Biochemist: A tryptophan on one of the target's strands stands out in this site. The target is an NAD(P)-binding protein from Candolleomyces aberdarensis: MSSTWLVTGSNRGIGLAIVDLLLKDTSNFVIATTRKPYAESLRELVEHVNIPGKPPRLHIVRLDVQDAGEAQRAADIVAELVPGGIDYFVGNAGVNYQPQTAFDDLDLDLFLEELKYYTVDVIRLLKPFLPLILKSSAKKVVFLTSICSSLELAKKFHDISYPYCVAKTALNMLLVKWGFVFNIPTF

The starting minibinder is: MVEVVEALLRLVLNGPIIVVDDKSVDDDDDIYEFILIDIENPRVYRILIDERGEAKVFRIDGDDEIRVS

Structure prediction before any mutation:
């Protein structure tokens, strides 16, 4: 059975690993989004996976989650590629701008940008893609989060990634609240 | 990495029905966390996966987390 996947932040790391493993199953159709669509790793993967004369199984779409308007533009492009919608939406794109900055040395404007990334920008991402997700049969959304968001484990991570941990905690609440929207009858 | 991604994909595709024993997955190994939202059967899950691919899954139900695997 064919399944359509969208994976954000696909040019390296966990996102690329997810895309690579998905493509080993020839029944999967993958949309890999990235702010770096010219990354050599992605170009090489396209050449390996997409066989001339056959329908493509991998598409690369530019998407910078922080740039207002790019999520809608990417969703419009993806809508043309996937008439059946998106079965699995994988939110993997992320930032960690100040991973080792001491608390007294934090750049507060950059902290605000990281908070925006994991809150407002996530909403801007999900809104234009939700119709494509709802069009599918599977309708599943998965986000990479972090245990550093845990209040219970906060002492373990007490000296690193202050803005990231705070932003990921906000992301956890956002995703849970968003998930429960679908329990409301008018939705 | 492969083990983590394989465990994640299995849970996403098949749903969190895997029974995990009582041992915690939050030891000193790198622990990967995901939130899975199933819109069709509205459920929200928190998934913890260690470097070996061993998973601990919690369904978030109302104000509490309920372990389902």

Structural biologist: That is the target's Trp5. All structures here are predicted, and the binding outcomes are computed from them, not measured. Each step is compared with the template, the best design so far. Substituted residues are the binder's, and the partners they touch are the target's.

Biochemist: Step 1 puts aspartate in place of Val5, methionine in place of Leu13 and valine in place of Ile39. The originals touch Ala17, Ile18 and Leu21; Trp5 and Tyr88; and Lys139 and Phe182, respectively. Is affinity expected to increase?

Structural biologist: No, a large decrease is expected, with no reliable pose. Aspartate's charge probably suits that greasy patch poorly, though nothing isolates it.

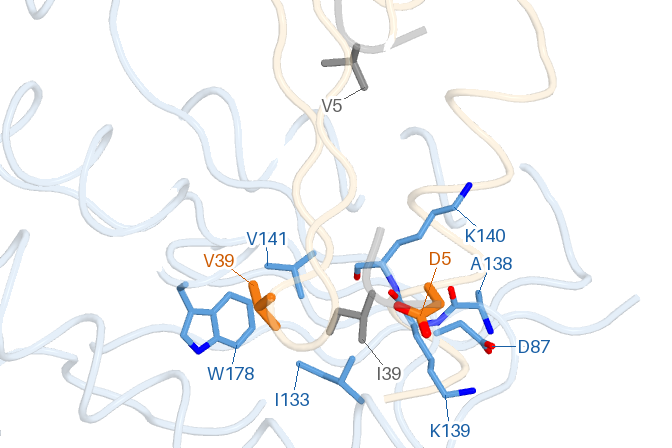
Val39 and Asp5 overlaid on the template's pose, with target Lys139 and Trp178 drawn; old side chains are gray, new ones orange and target residues blue. Dashes in these pictures mark polar contacts in a single prediction; the text counts only contacts that most of the models share.

Biochemist: Step 2 has aspartate in place of Glu6, phenylalanine in place of Tyr32 and leucine in place of Ile37. Glu6 meets Leu21, Tyr32 meets Ile14, and Ile37 meets Leu175, Trp178 and Gly179. How would binding shift?

Structural biologist: It would likely weaken. Phe32 keeps Ile14, but Asp6 only grazes Leu21 and Leu37 trades Leu175 for Val141. Leucine's different branching may fit less well.

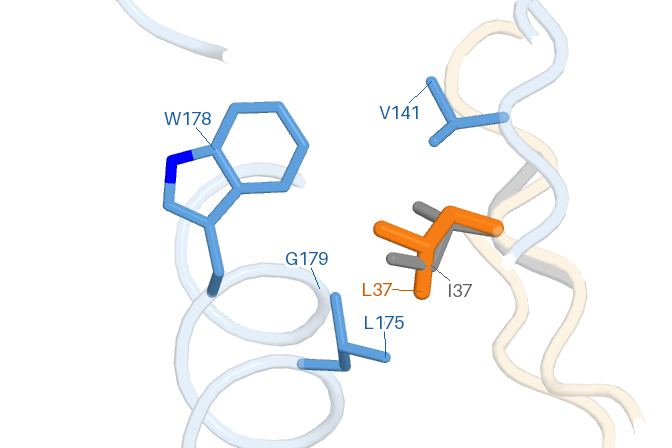
Leucine in place of Ile37, with target Val141, Leu175 and Trp178.

Biochemist: Step 3 repeats aspartate in place of Glu6, with asparagine in place of Asp38, which touches Lys140, and methionine in place of Glu40, which salt-bridges Lys139. Does that make a weaker binder?

Structural biologist: Yes, predicted to be far weaker, without a trustworthy pose. Removing two negative charges beside those lysines may contribute.

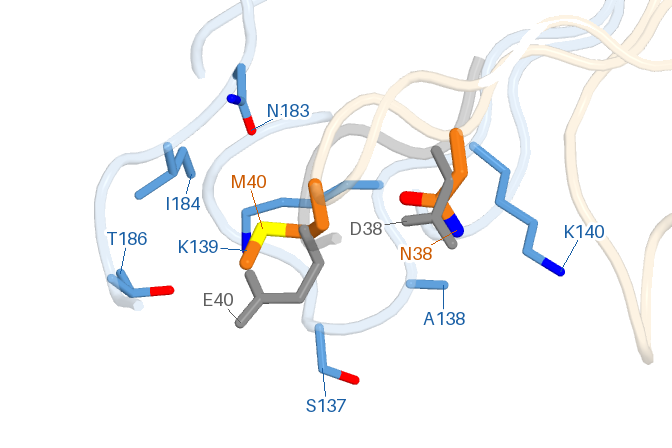
Met40 and Asn38, with target Lys139 and Lys140.

Biochemist: Step 4 brings glutamate in place of Val2, lysine in place of Pro42 and isoleucine in place of Val44. Val2 has no stable partner, Pro42 touches Phe182 and Asn183, and Val44 touches Val176, Gly179 and Phe180. Should affinity rise?

Structural biologist: Yes, an increase is expected, and this becomes the template. Lys42 keeps Asn183, Ile44 keeps Gly179 and Phe180, and Glu2 still lacks a stable partner. The binder's Phe34 gains Ile14 and its Ile39 gains Leu134, so better overall seating may be responsible.

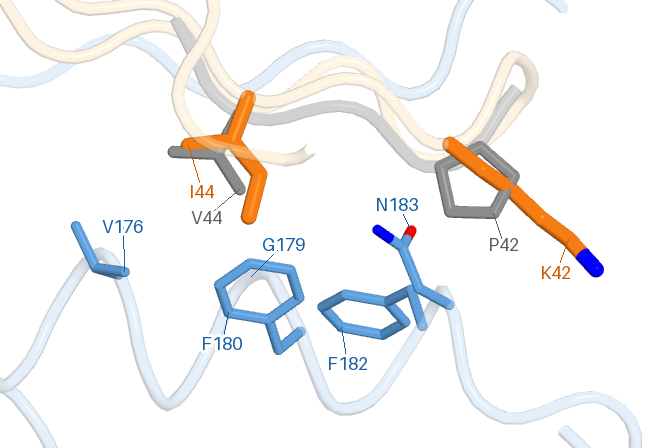
Ile44 and Lys42, with target Phe180 and Asn183.

Biochemist: Step 5 has methionine in place of both Val5, on the Ile18 patch, and Ile31, on Ile147, plus asparagine in place of Asp61, on Phe180. How would binding respond?

Structural biologist: It would probably not shift, so the template stays. Met5 lies against Ile14 and Ile18, and the others keep their partners. Both methionines preserve hydrophobic contact, which may suffice.

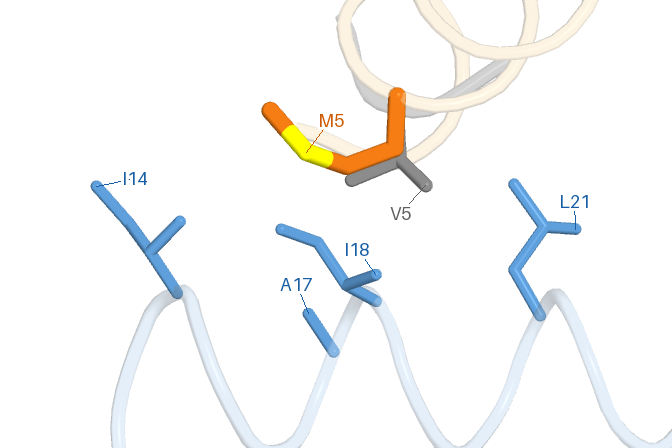
Methionine in place of Val5, with target Ile14 and Ile18.

Biochemist: Step 6 puts leucine in place of Phe34, which covers Ile14, Val142, Phe143 and Leu144, and alanine in place of Leu36, which skims Lys140, Val141 and Val142. Is the binder weaker?

Structural biologist: Yes, weaker in the prediction. Leu34 retains only Val142 and Leu144, and Ala36 contributes little. Shrinking both probably leaves this hydrophobic surface underfilled.

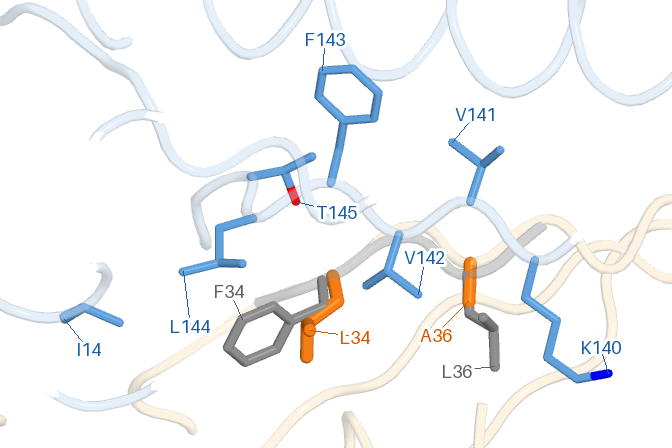
Leu34 and Ala36, with target Val142, Phe143 and Leu144.

Biochemist: Step 7 has arginine in place of Leu8, isoleucine in place of Leu9 and threonine in place of Asp38. Leu8 brushes Ile18 and Val142, Leu9 contacts Trp5, Leu21 and Leu22, and Asp38 touches Lys140. Is an increase in affinity expected?

Structural biologist: No, a large decrease is expected, and no dependable pose emerges. Arginine facing hydrophobic residues is one suspect; losing Asp38 again is another.

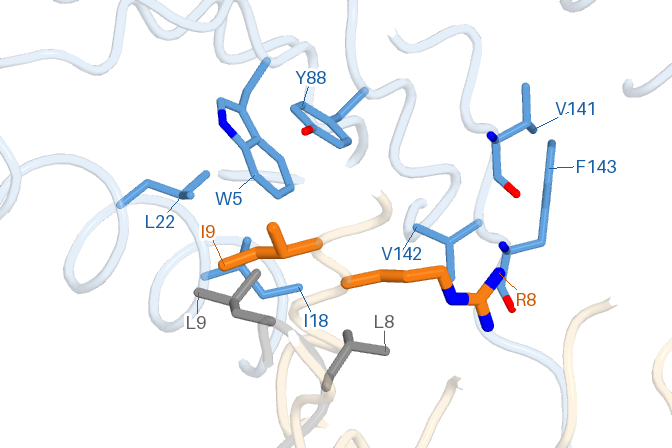
Ile9 and Arg8 overlaid on the template's pose, with target Trp5, Ile18 and Val142.

Biochemist: Step 8 puts isoleucine in place of Val12, which rests on Trp5 and Tyr88, and aspartate in place of Gly15, which grazes Lys140. Which way would binding go?

Structural biologist: It would probably strengthen, and both substitutions carry forward. Ile12 keeps those rings and a backbone hydrogen bond to Lys140, and adds Val142. The binder's Leu36 also settles against Lys140 and Val142. Asp15 has no lasting contact, so isoleucine's extra carbon is the likelier contributor.

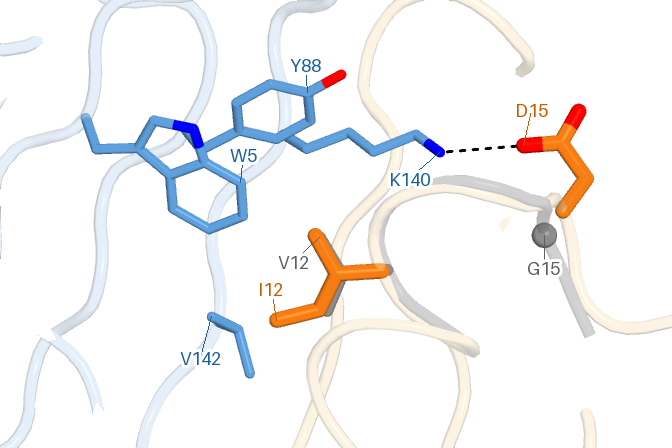
Ile12 and Asp15, with target Trp5, Tyr88 and Val142.

Biochemist: Step 9 has lysine in place of Glu2, leucine in place of Ile35 and histidine in place of Lys42. Glu2 now salt-bridges Lys24, Ile35 touches Thr145, Asn172 and Leu175, and Lys42 meets Asn183. Does binding weaken?

Structural biologist: No, predicted binding is essentially unchanged, and the template stands. Lys2 sits near Lys24's like charge, and Leu35 keeps only its backbone pairing with Phe143. His42's hydrogen bonds to Asn183 and Phe182's backbone may compensate.

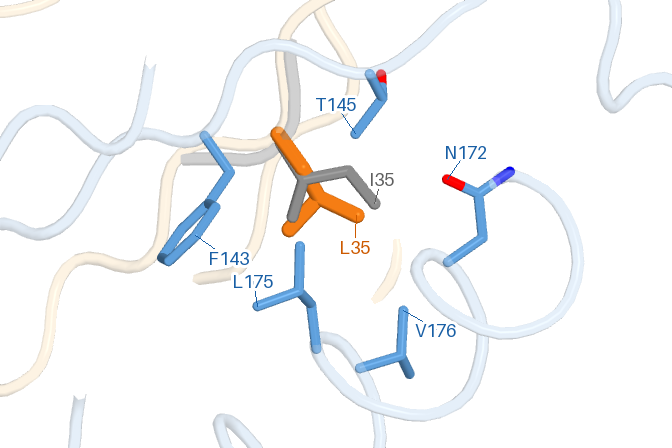
Leucine in place of Ile35, with target Phe143, Asn172 and Leu175.

Biochemist: Step 10 brings isoleucine in place of Met1, on Ile14, tryptophan in place of Ile31, on Ile147, and histidine in place of Ile44, on Gly179 and Phe180. Should affinity increase?

Structural biologist: No change is expected, so none is kept. Ile1 and Trp31 hold the same partners. His44 gives up Phe180 but hydrogen-bonds to Asn183 and Gly179's backbone, perhaps an even trade.

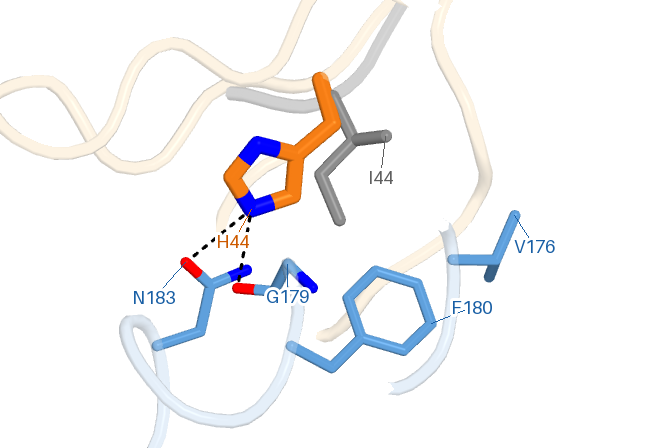
Histidine in place of Ile44, with target Gly179, Phe180 and Asn183.

Biochemist: Step 11 puts aspartate in place of Glu2 and proline in place of Glu40, which salt-bridge Lys24 and Lys139, respectively. How would binding shift?

Structural biologist: Probably not at all, leaving the template as it is. Both bridges disappear, while Pro40 rests against Ala138 and Lys139. Neither bridge seems essential.

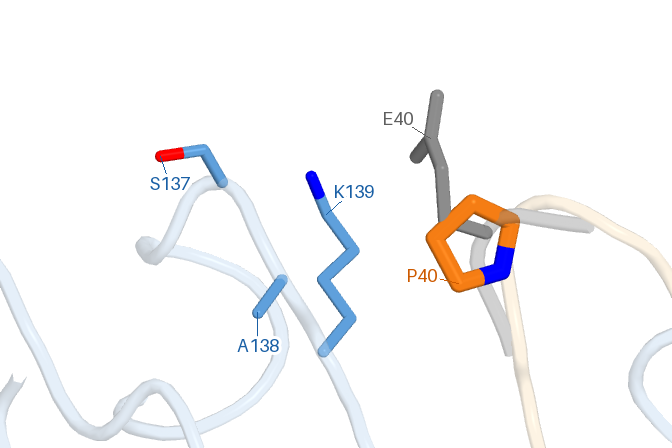
Proline in place of Glu40, with target Ala138 and Lys139.

Biochemist: Step 12 has lysine in place of Val5 and arginine in place of Leu9. Together the originals cover Trp5, Ile14, Ala17, Ile18, Leu21 and Leu22. Is this a weaker binder?

Structural biologist: Yes, much weaker as modelled. The pose shifts and neither new residue holds a contact, probably because burying charges against that hydrophobic face is too costly.

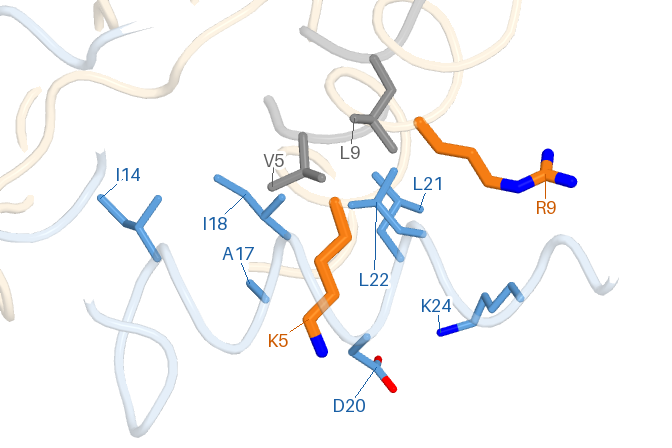
Lys5 and Arg9, with target Ile18, Leu21 and Leu22.

Biochemist: Step 13 puts alanine in place of Val5 and isoleucine in place of Leu9, on that same face, with methionine in place of Ile35, on Thr145, Asn172 and Leu175. Is affinity expected to rise?

Structural biologist: Yes, an increase is expected, giving a new template. Ala5 keeps Ala17 and Ile18, Ile9 adds Ile18, and the longer Met35 trades Thr145 for Val176. The binder's Val4 also reaches Ile14, so its helix may sit more snugly, though no substitution earns sole credit. Ile9's presence here suggests that step 7's trouble came from Arg8 or Thr38.

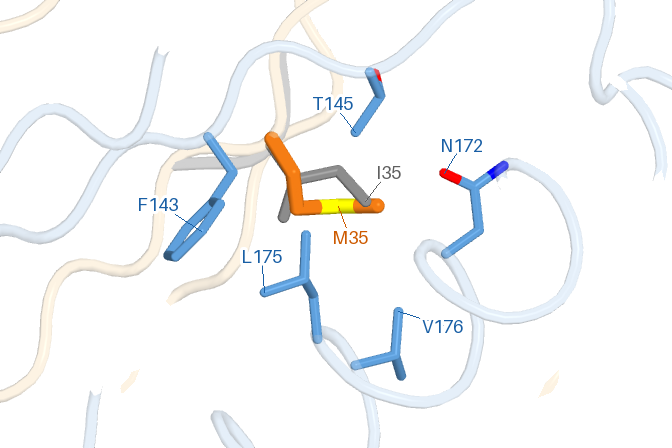
Methionine in place of Ile35, with target Asn172, Leu175 and Val176.

Biochemist: Step 14 has arginine in place of Glu6, now barely reaching Leu21, and threonine in place of Glu33, which hydrogen-bonds to Thr145 and touches Ser146 and Ile147. What would happen to binding?

Structural biologist: It would probably not shift, and the template stays. Arg6 leans on Leu21, while Thr33 preserves the Thr145 bonds and adds one to Ser146's backbone. A hydroxyl seems an adequate stand-in for the carboxylate.

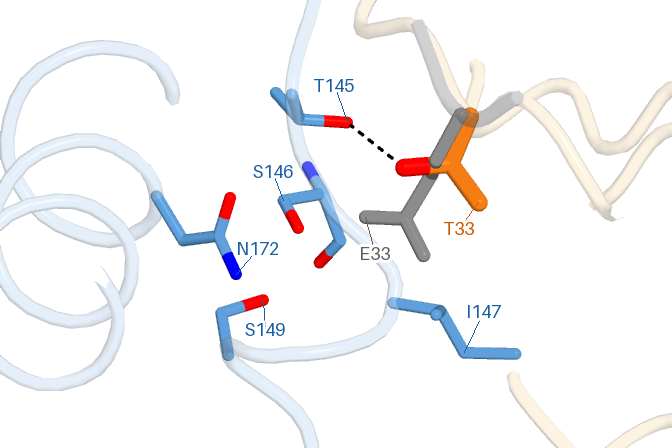
Threonine in place of Glu33, with target Thr145, Ser146 and Ile147.

Biochemist: Step 15 puts arginine in place of Leu13, aspartate in place of Glu33 and leucine in place of Ile39. Leu13 rests on Trp5 and Tyr88, Glu33 bonds to Thr145, and Ile39 contacts Leu134, Lys139, Trp178 and Phe182. Does that weaken the binder?

Structural biologist: Yes, it is predicted to be weaker. Asp33 keeps every contact, but Leu39 loses Leu134, and Arg13 loses Tyr88 while salt-bridging Asp25. The lost hydrophobic packing probably outweighs that bridge.

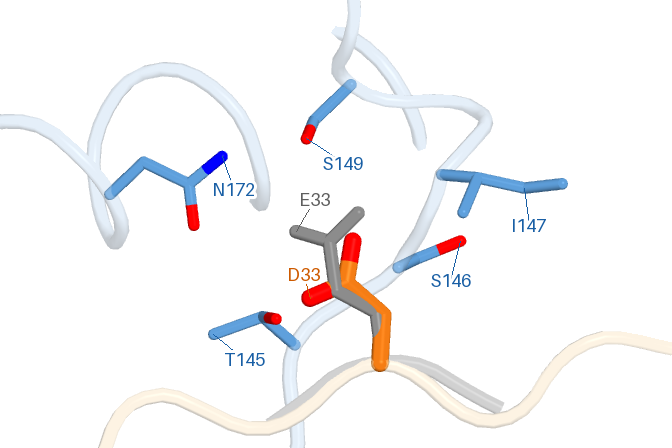
Aspartate in place of Glu33, with target Thr145, Ser146 and Ile147.

Biochemist: Which design is best overall?

Structural biologist: The one from step 13, which includes the substitutions of steps 4 and 8. It has a confidently modelled interface and is predicted to bind far better than the start: MEEVAEALIRLILNDPIIVVDDKSVDDDDDIYEFMLIDIENKRIYRILIDERGEAKVFRIDGDDEIRVS

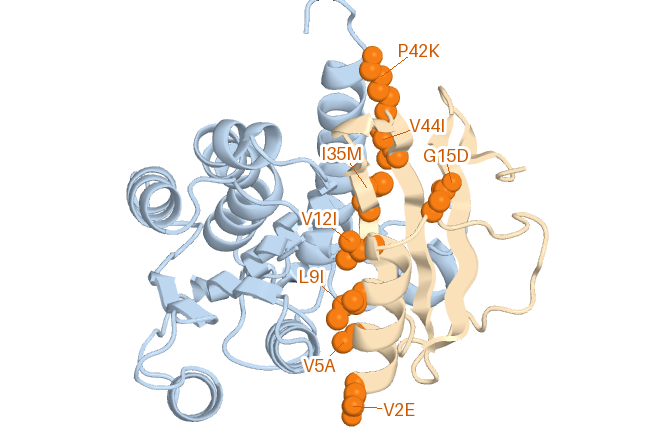
The final complex, with the target pale blue, the binder pale orange and side chains that differ from the start as orange spheres.

Biochemist: What does this target want from a binder?

Structural biologist: The predictions favor a strand that pairs with the target's backbone from Lys139 to Thr145, through binder positions 33, 35, 37 and 39. They favor a hydrogen-bonding side chain at 33, phenylalanine at 34, methionine at 35, leucine at 36, and isoleucines at 37 and 39 against the target's Trp178. On the binder's helix, they favor alanine at 5 and aliphatic residues at 9, 12 and 13, covering the target's Trp5, Ile18, Leu21 and Tyr88. Binder positions 2, 31, 42 and 44 look more permissive. Judging from combined substitutions, the predictions argue against charges at 5, 8, 9 or 13, shrinking 34 and 36 together, and replacing Asp38.